# An antibody Fv against a Bacteroidota lipocalin-like protein

The starting design is an antibody Fv that sits across the strands and neighbouring loops of a lipocalin-like domain-containing protein from Bacteroidota.

Target sequence: MNIKTLLLIGLLVTAFACHTDDDMLSDLEGTYVGIFEREGITSQVELDFDNGTYIGESDTDRFPAICHGTYNIANNSLHFENLCYWTADFDWTLILYNNWTFTLEDNVLILTNSIGDTYTLTKQ

Starting design: VH: QVQLQQSGPRLVRPSQTLSLTCAISGDSVSSSNSRWSWIRQSPSRGLEWLGRTNYLSQWRNYYAVSVKSRITVNPDTSRNQFTLQLNSVTPEDTALYYCARNNRENRFSHYFDYWGQGTLVTVSS VL: QSALTQPASVSGSPGQSITISCTGTSSEVSYLPFLSWYQQHPDKAPKVLLYDVSKRASGVSSRFSGSKSGNTASLTISGLQAEDQADYHCSSWVYSTSYVFGGGTKLTVL

Co-folded model of the target and the binder:
Amino acid sequence: MNIKTLLLIGLLVTAFACHTDDDMLSDLEGTYVGIFEREGITSQVELDFDNGTYIGESDTDRFPAICHGTYNIANNSLHFENLCYWTADFDWTLILYNNWTFTLEDNVLILTNSIGDTYTLTKQ
Amino acid sequence: QVQLQQSGPRLVRPSQTLSLTCAISGDSVSSSNSRWSWIRQSPSRGLEWLGRTNYLSQWRNYYAVSVKSRITVNPDTSRNQFTLQLNSVTPEDTALYYCARNNRENRFSHYFDYWGQGTLVTVSS
Amino acid sequence: QSALTQPASVSGSPGQSITISCTGTSSEVSYLPFLSWYQQHPDKAPKVLLYDVSKRASGVSSRFSGSKSGNTASLTISGLQAEDQADYHCSSWVYSTSYVFGGGTKLTVL
């Protein structure tokens, strides 16, 4: 292969990486239902993603604390900004906030944080 | 056109269970685009959301903290209706009760677009 | 105690514009774009006028408009008419599963 072919392959890799991020954002959009789990204790969750905004509910008050905010994909994780006010009278590690590692395969979204909390959600 | 028709007793004694029914026409209680709520209204507290049920892969229930220990909202798909049960009532539960639909065709919408006609329930000896 | 505060009453004359405020605690309205407005005539159920702060529900006159500034949402009724005499409630989704309502505003058309 000559230099022109190598340059074309290089350009395709760059364009493909940009498309991959946009494709992941588009694939994420939708309504998800499932469970949140901390140390074996679970709750039922609804979570919606739409164009960089999220909104969610739990059947157990502040376990987890979702409410609403914005999201983006950064460094192969989901970054959440929670836009709600929270009082100081509960464990704030339950807030959907900051960086979560994620997988999205076969309509199953799994979110995991650094302390081992998980959301296991099925896209509707 | 969606319509919500309420029924149930208007007088309930203290400590008993308040039970109301909301019959739905023009929509399905199991529609994934709809959430089904009970709301009450009193002069002292105004409008107060009590709870809801909705179907997303399975039935889901959500209740206000103030009544969570006493409330149940149940769907009935065979009759296309949903019910409110409020246990252990006191005179403070005297109110005008409404059923209402939350529309979620816009996934982020949280408003009540259709309401039942209202049922005044008095809790008294 | 409501997270949403409304004036108890407002009044206006036919043809005038009036505004009803709905003020949230701690910027709730600014964070939660799910504020809605309801009109309630005597002995009737509430009827939705606006949702998402400023969007009119189907069939609602363009005389009804909504806005938000900081933690205060406003319902404006232009070209006031006799049939506008009613109670007006604001509502917002807050926390995971809760809906809150303002205390309501009685509009009198003079």
């Amino acid at each position: 292969m000559n230099i022109k072919t190598l340059l074309l392959i290089g350009l395709l890799v760059t364009a493909f990486a940009c498309h991959t991020d946009d494709d992941m954002l588009s694939d994420l959009e939708g309504t998800y239902v499932g469970i949140f789990e901390r140390e074996g204790i679970t709750s039922q969750v609804e979570l919606d993603f739409d164009n960089g905004t999220y909104i969610g509910e739990s059947d157990t008050d502040r376990f987890p604390a979702i409410c609403h905010g914005t999201y983006n994909i950064a460094n192969n994780s989901l970054h959440f900004e929670n836009l709600c006010y929270w009082t100081a009278d509960f464990d704030w590690t339950l807030i959907l906030y900051n960086n979560w590692t994620f997988t999205l395969e076969d309509n199953v979204l799994i979110l995991t944080n650094s302390i081992g909390d998980t959301y296991t959600l099925t896209k509707q | 056109q969606v319509q919500l028709q309420q029924s149930g007793p208007r007088l309930v004694r203290p400590s008993q269970t308040l039970s109301l029914t909301c019959a739905i026409s023009g929509d399905s209680v199991s529609s994934s685009n709809s959430r089904w709520s009970w709301i009450r209204q009193s002069p002292s507290r105004g409008l107060e959301w009590l709870g809801r049920t909705n179907y997303l892969s399975q039935w889901r229930n959500y209740y206000a903290v103030s009544v969570k220990s006493r409330i149940t909202v149940n769907p009935d798909t065979s009759r296309n209706q949903f019910t409110l049960q409020l246990n252990s009532v006191t005179p403070e539960d005297t109110a005008l009760y409404y059923c209402a639909r939350n529309n979620r065709e816009n996934r982020f919408s949280h408003y009540f677009d259709y309401w039942g006609q209202g049922t005044l329930v008095t809790v008294s000896s | 105690q409501s997270a949403l505060t409304q004036p108890a009453s407002v009044s206006g004359s036919p043809g005038q514009s009036i505004t009803i405020s709905c003020t949230g605690t701690s910027s709730e309205v600014s964070y939660l774009p799910f504020l809605s407005w309801y009109q309630q005539h005597p002995d009737k159920a509430p009827k939705v006028l606006l949702y998402d702060v400023s969007k009119r529900a189907s069939g609602v006159s363009s005389r009804f408009s909504g806005s938000k500034s900081g933690n205060t949402a406003s319902l404006t009724i232009s070209g006031l008419q006799a049939e506008d005499q009613a109670d007006y409630h604001c509502s917002s989704w807050v926390y995971s599963t809760s809906y809150v309502f303002g205390g309501g505003t009685k509009l009198t058309v003079l």

All structures and binding outcomes here are predictions, with no measurements behind them. Numbering is sequential along each chain. Binder residues are marked VH or VL, and the rest are the target's.

VH meets an acidic surface with arginines: VH Arg35 forms salt bridges with Glu46 and Glu57, VH Arg52 with Glu57, VH Arg104 with Asp48, and VH Arg107 with Asp50. The rings of VH Phe108, VL Phe34 and VL Trp93 gather around the target's Ile55. Each step is compared with the current lead, initially this design.

## CDR-L3 and CDR-H2

Q: What does serine in place of VL Thr97 do?

A: It is expected to make little difference and is not kept. In CDR-L3, threonine grazes Glu57 and Ser58, while serine rests against Glu57 and hydrogen-bonds to it. VH Arg107 gains a hydrogen bond to the Phe49 backbone, but VL Tyr31 leaves Tyr85.

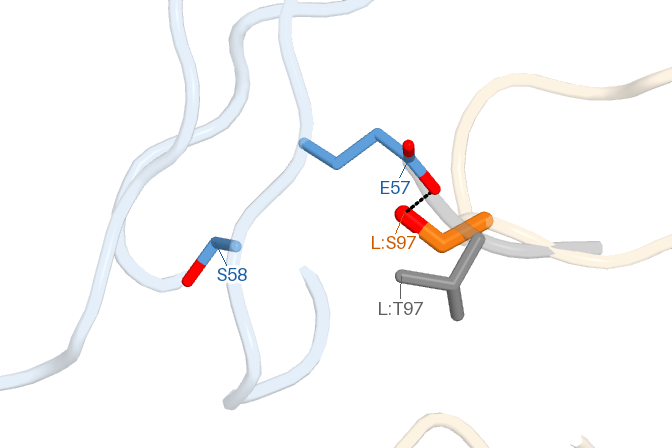
Serine (orange) in place of VL Thr97 (gray), with the target's Glu57 and Ser58 in blue. Only one of the repeated predictions is pictured each time, with dashes for its possible hydrogen bonds; the text goes by what most predictions agree on, which may be fewer bonds.

Q: What about tyrosine in place of VH Leu56, with glycine in place of VL Ser96?

A: The pair is expected to hurt greatly and is dropped. The CDR-H2 leucine lies against Thr31, Val33 and Glu46, and the CDR-L3 serine against Glu57. The variant cannot be placed reliably. Crowding by the ring or a looser loop could be responsible.

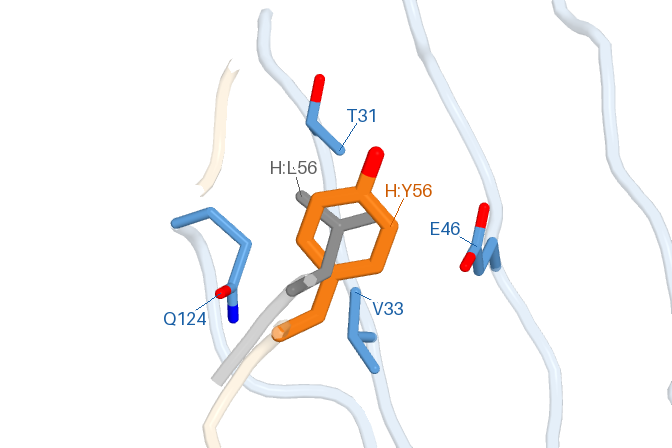
Tyrosine in place of VH Leu56, near the target's Thr31, Val33, Glu46 and Gln124.

Q: How does serine in place of VH Asn61 fare?

A: Predicted binding is about the same, so the current lead stays. This CDR-H2 asparagine only brushes Asp59, and serine makes no lasting contact. Shifts elsewhere, including hydrogen bonds from VL Tyr95 to Arg62 and VL Ser96 to the target's Asp61, bring no net gain.

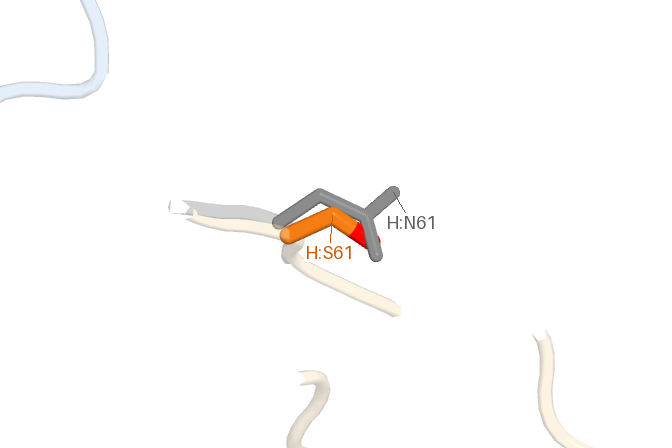
Serine in place of VH Asn61, with no target residue close enough to draw.

## The aromatic contacts and the acidic strands

Q: What follows from proline in place of VH Phe108 and glycine in place of VL Tyr31?

A: Together they are expected neither to help nor to hurt, and are not kept. The CDR-H3 phenylalanine covers Asp50, Thr53, Tyr54 and Ile55, whereas proline meets Asp48. In CDR-L1, glycine gives up tyrosine's contact with Cys84 and Tyr85. VH Arg107 may compensate by pairing with Asp48 and leaning on Ile55.

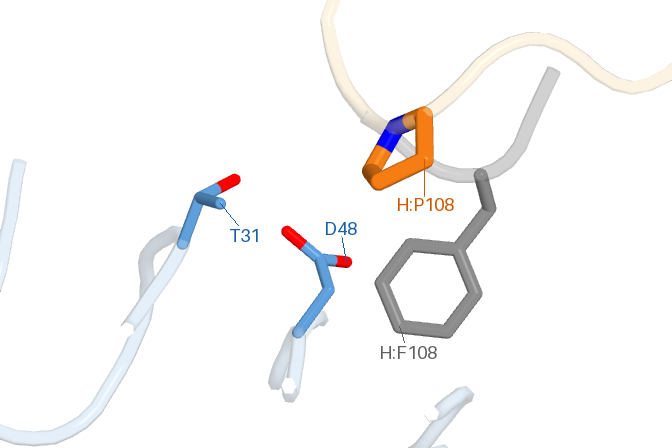
Proline in place of VH Phe108, near the target's Thr31 and Asp48, with the old binder laid onto the new pose.

Q: What does aspartate in place of VH Asn61 do?

A: Little effect is expected, and asparagine stays. The faint touch on Asp59 disappears, VH Arg60 trades its Gln44 hydrogen bond for a Glu46 salt bridge, and VH Tyr62 loses some packing. As with serine, the position appears to contribute little.

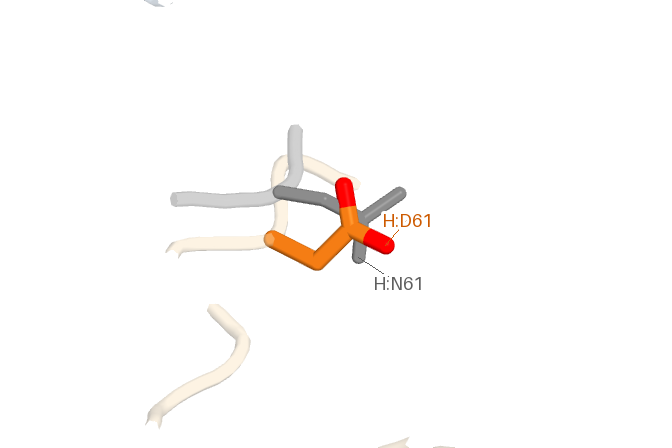
Aspartate in place of VH Asn61, with no target residue near enough to show.

Q: How do glutamate in place of VH Arg52 and glycine in place of VH Arg104 fare?

A: They are expected to hurt badly, so both arginines stay. These residues link CDR-H2 to Glu57 and CDR-H3 to Asp48, and the variant has no dependable pose. Glutamate plausibly repels Glu57, though this step cannot separate the changes.

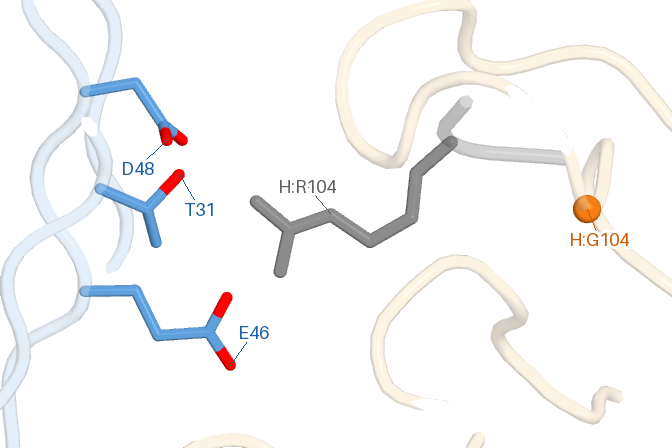
Glycine in place of VH Arg104, laid onto the earlier pose beside the target's Thr31, Glu46 and Asp48.

Q: What about tyrosine in place of VH Arg107?

A: This change is expected to hurt severely and is set aside. The CDR-H3 arginine lies along Asp48 and pairs with Asp50. With tyrosine, the model finds no convincing fit, probably because a neutral ring cannot complement those charges.

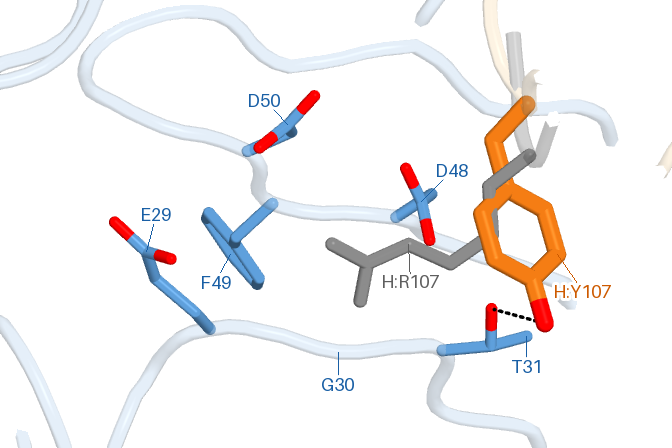
Tyrosine in place of VH Arg107, near target residues including Asp48, Phe49 and Asp50.

Q: What follows from asparagine in place of VH Arg60?

A: It is expected to help, and this variant becomes the current lead. The CDR-H2 arginine rests on Val33 and hydrogen-bonds to Gln44, while asparagine only skims Gln44 and Glu46. The contacts do not explain the gain.

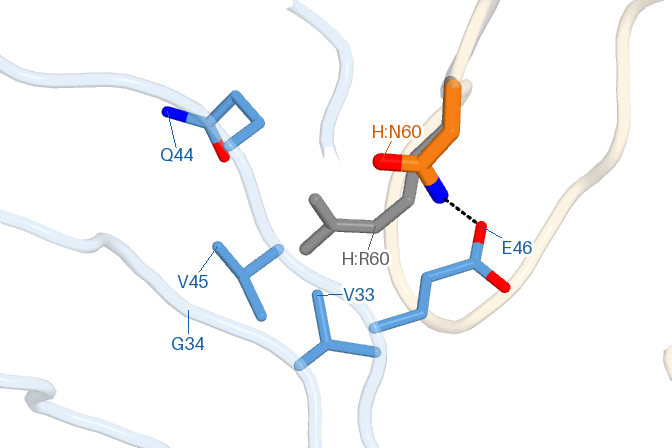
Asparagine in place of VH Arg60, near target residues including Val33, Gln44 and Glu46.

Q: What does aspartate in place of VH Asn60 do?

A: Aspartate is expected to hurt greatly, so asparagine stays. Light contact with Gln44 and Glu46 gives way to an uncertain pose. The side chains are similar in size, which points to repulsion from Glu46 as the likely cause.

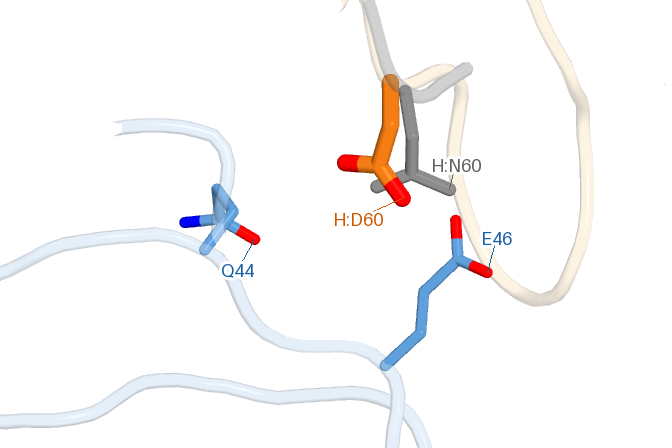
Aspartate in place of VH Asn60, laid onto the earlier pose beside the target's Gln44 and Glu46.

## VL rings and VH arginines

Q: How does asparagine in place of VL Phe34 fare?

A: It is expected to hurt and is not kept. The CDR-L1 ring presses against Ile55 and His68, while the smaller, polar asparagine holds no stable contact. VH Gln58 also loses a hydrogen bond to Gln44, and VH Arg107 its bridge to Asp50, suggesting that the ring helps seat the wider interface.

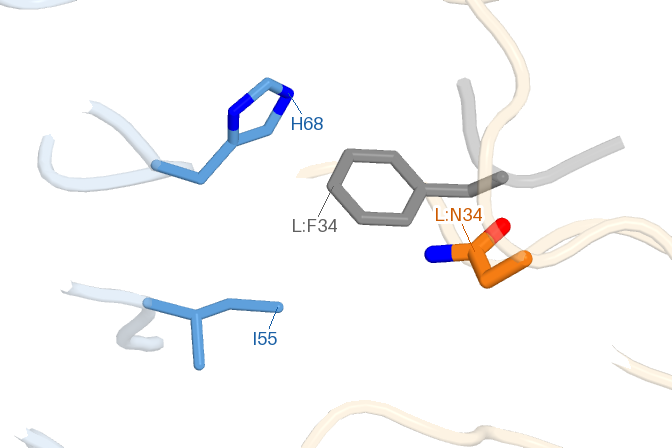
Asparagine in place of VL Phe34, beside the target's Ile55 and His68.

Q: What about tyrosine in place of VH Arg52?

A: The change is expected to hurt badly and is dropped. Arginine pairs with Glu57, and no trustworthy complex emerges with tyrosine. Together with the earlier glutamate variant, this suggests a need for positive charge here.

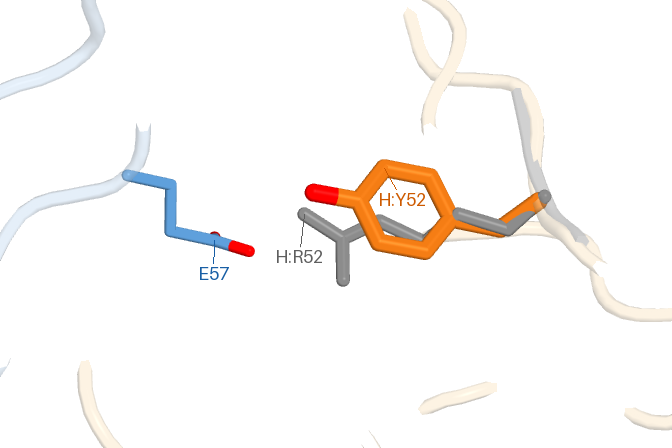
Tyrosine in place of VH Arg52, laid onto the earlier pose beside the target's Glu57.

Q: What follows from aspartate in place of VL Tyr95?

A: The current lead stays, as this is expected to hurt. The CDR-L3 tyrosine lies against Trp86, whereas aspartate merely grazes Arg62. The Fv shifts, gaining contacts at Asp59, Cys67 and His68 but losing VH packing against Thr31 and hydrogen bonds to Glu46 and Gln124. The ring may help fix its orientation.

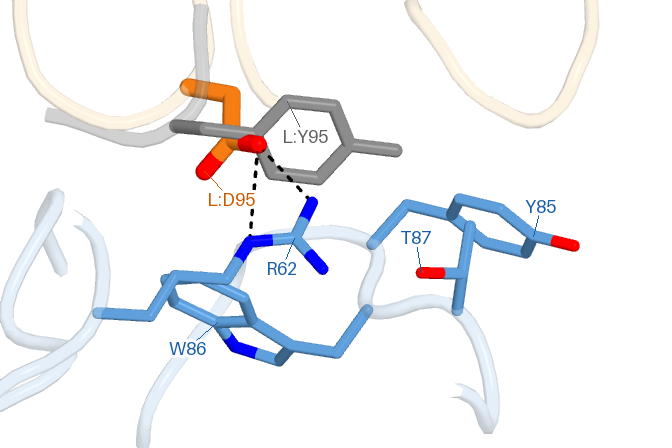
Aspartate in place of VL Tyr95, near the target's Arg62, Tyr85, Trp86 and Thr87.

Q: What does alanine in place of VL Phe34 do?

A: It is expected to hurt severely, so phenylalanine stays. Without the ring against Ile55 and His68, the Fv has no reliable placement. Polar asparagine and nonpolar alanine both fall short, so size and shape probably matter.

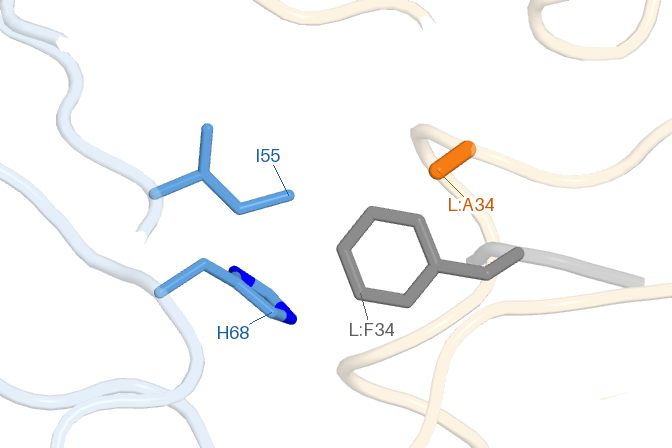
Alanine in place of VL Phe34, beside the target's Ile55 and His68.

Q: How does tyrosine in place of VH Arg107 fare with VH Asn60 present?

A: Again it is expected to hurt greatly and is dropped. Arginine here touches Gly30 and Asp48 and bridges to Asp50, while tyrosine leaves the pose unresolved. The repeat supports a role for charge.

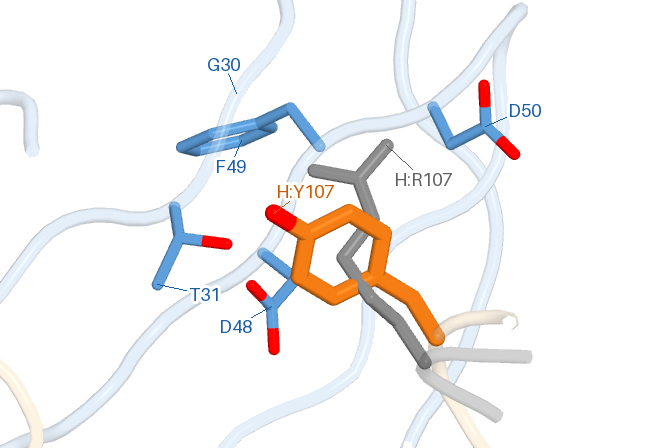
Tyrosine in place of VH Arg107, laid onto the earlier pose near target residues including Gly30, Asp48 and Asp50.

## Around the target's Glu57 and Glu46

Q: What about arginine in place of VH His110?

A: It is expected to help greatly and joins the current lead. The CDR-H3 histidine hardly reaches Ile55 and Glu57, but arginine lies against the first and forms a salt bridge with the second. Its length and dependable charge seem to suit this mixed patch. VH Val65, VL Tyr31 and VL Tyr95 also gain contact with Asp61, Cys84 and Phe90 respectively, while VH Gln58 loses its hydrogen bond to Gln44.

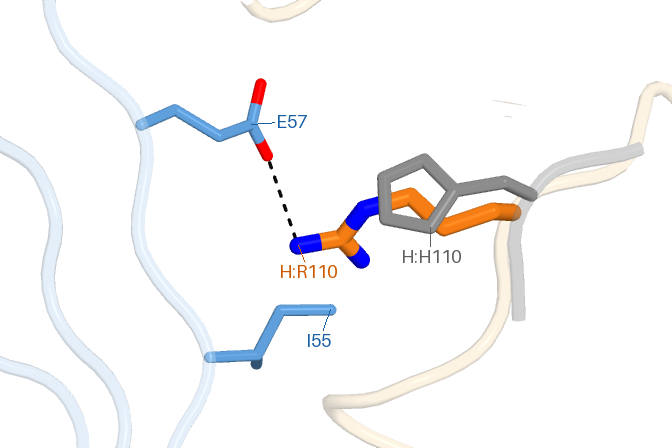
Arginine in place of VH His110, beside the target's Ile55 and Glu57.

Q: What follows from leucine in place of VH Asn60, with asparagine in place of VL Ser96?

A: The pair is expected to help, and both are carried forward. Leucine exchanges the hydrogen bond that VH Asn60 now makes to Gln44 for packing against Val33, Gln44 and Glu46. The VL serine brushes Asp61, and its replacement brushes Asp61 and Arg62. Nearby, VH Gln58 settles against Val33, and VH Asn54 loses its hydrogen bond to Glu46. Closer packing may contribute, but neither change is tested alone.

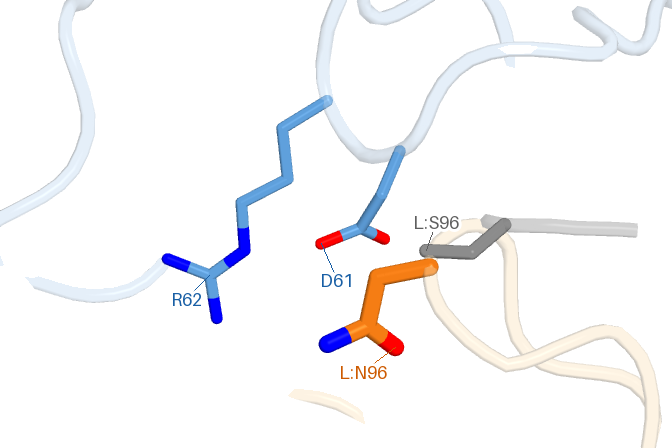
Asparagine in place of VL Ser96, near the target's Asp61 and Arg62.

Q: What does threonine in place of VH Arg104 do?

A: Predicted binding holds about level, and the current lead stays. Arginine hydrogen-bonds to Thr31 and bridges to Glu46 and Asp48, while threonine keeps no regular contact. VH Arg35 also releases Glu46, but VH Arg107 and VH Asn54 engage it, which may offset the losses.

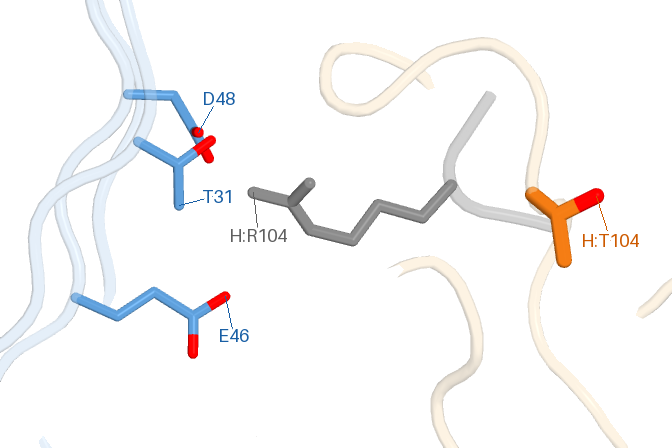
Threonine in place of VH Arg104, near the target's Thr31, Glu46 and Asp48.

## The whole interface

The highest-ranked variant has leucine in place of VH Arg60, arginine in place of VH His110 and asparagine in place of VL Ser96. It is predicted to bind far better than the start, with a confidently modelled interface.

Final design: VH: QVQLQQSGPRLVRPSQTLSLTCAISGDSVSSSNSRWSWIRQSPSRGLEWLGRTNYLSQWLNYYAVSVKSRITVNPDTSRNQFTLQLNSVTPEDTALYYCARNNRENRFSRYFDYWGQGTLVTVSS VL: QSALTQPASVSGSPGQSITISCTGTSSEVSYLPFLSWYQQHPDKAPKVLLYDVSKRASGVSSRFSGSKSGNTASLTISGLQAEDQADYHCSSWVYNTSYVFGGGTKLTVL

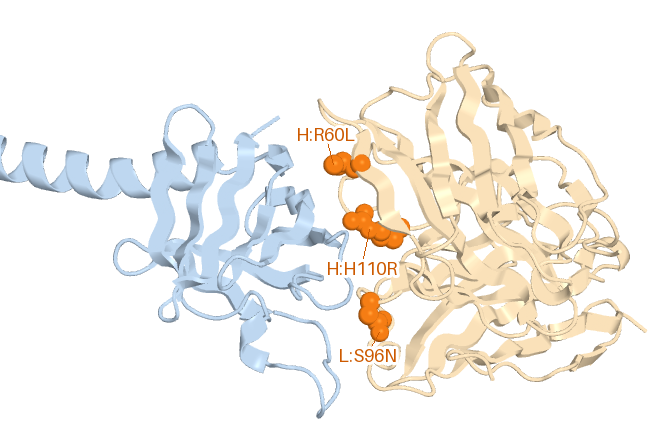
The final complex, with the target pale blue, the binder pale orange and side chains that differ from the start as orange spheres.

The predictions favor arginines facing the target's acidic strands, especially VH Arg52 at Glu46 and Glu57, VH Arg107 near Asp48 and Asp50, and VH Arg110 at Ile55 and Glu57. VH Arg104 is more dispensable, despite its salt bridges.

They also favor aromatic rings at VL Phe34, against Ile55 and His68, and VL Tyr95, against Trp86. VH position 60 does best uncharged, as asparagine or as leucine alongside VL Asn96. VH Arg35, VH Tyr62 and VL Trp93 contact the target too, but their importance is untested. VH position 61 and VL position 97 tolerate the small changes tried.

The changes to avoid, on these predictions, are acidic side chains at VH position 60 or VL position 95, small side chains in place of VL Phe34, tyrosine in place of VH Arg52 or VH Arg107, and VH Tyr56 combined with VL Gly96.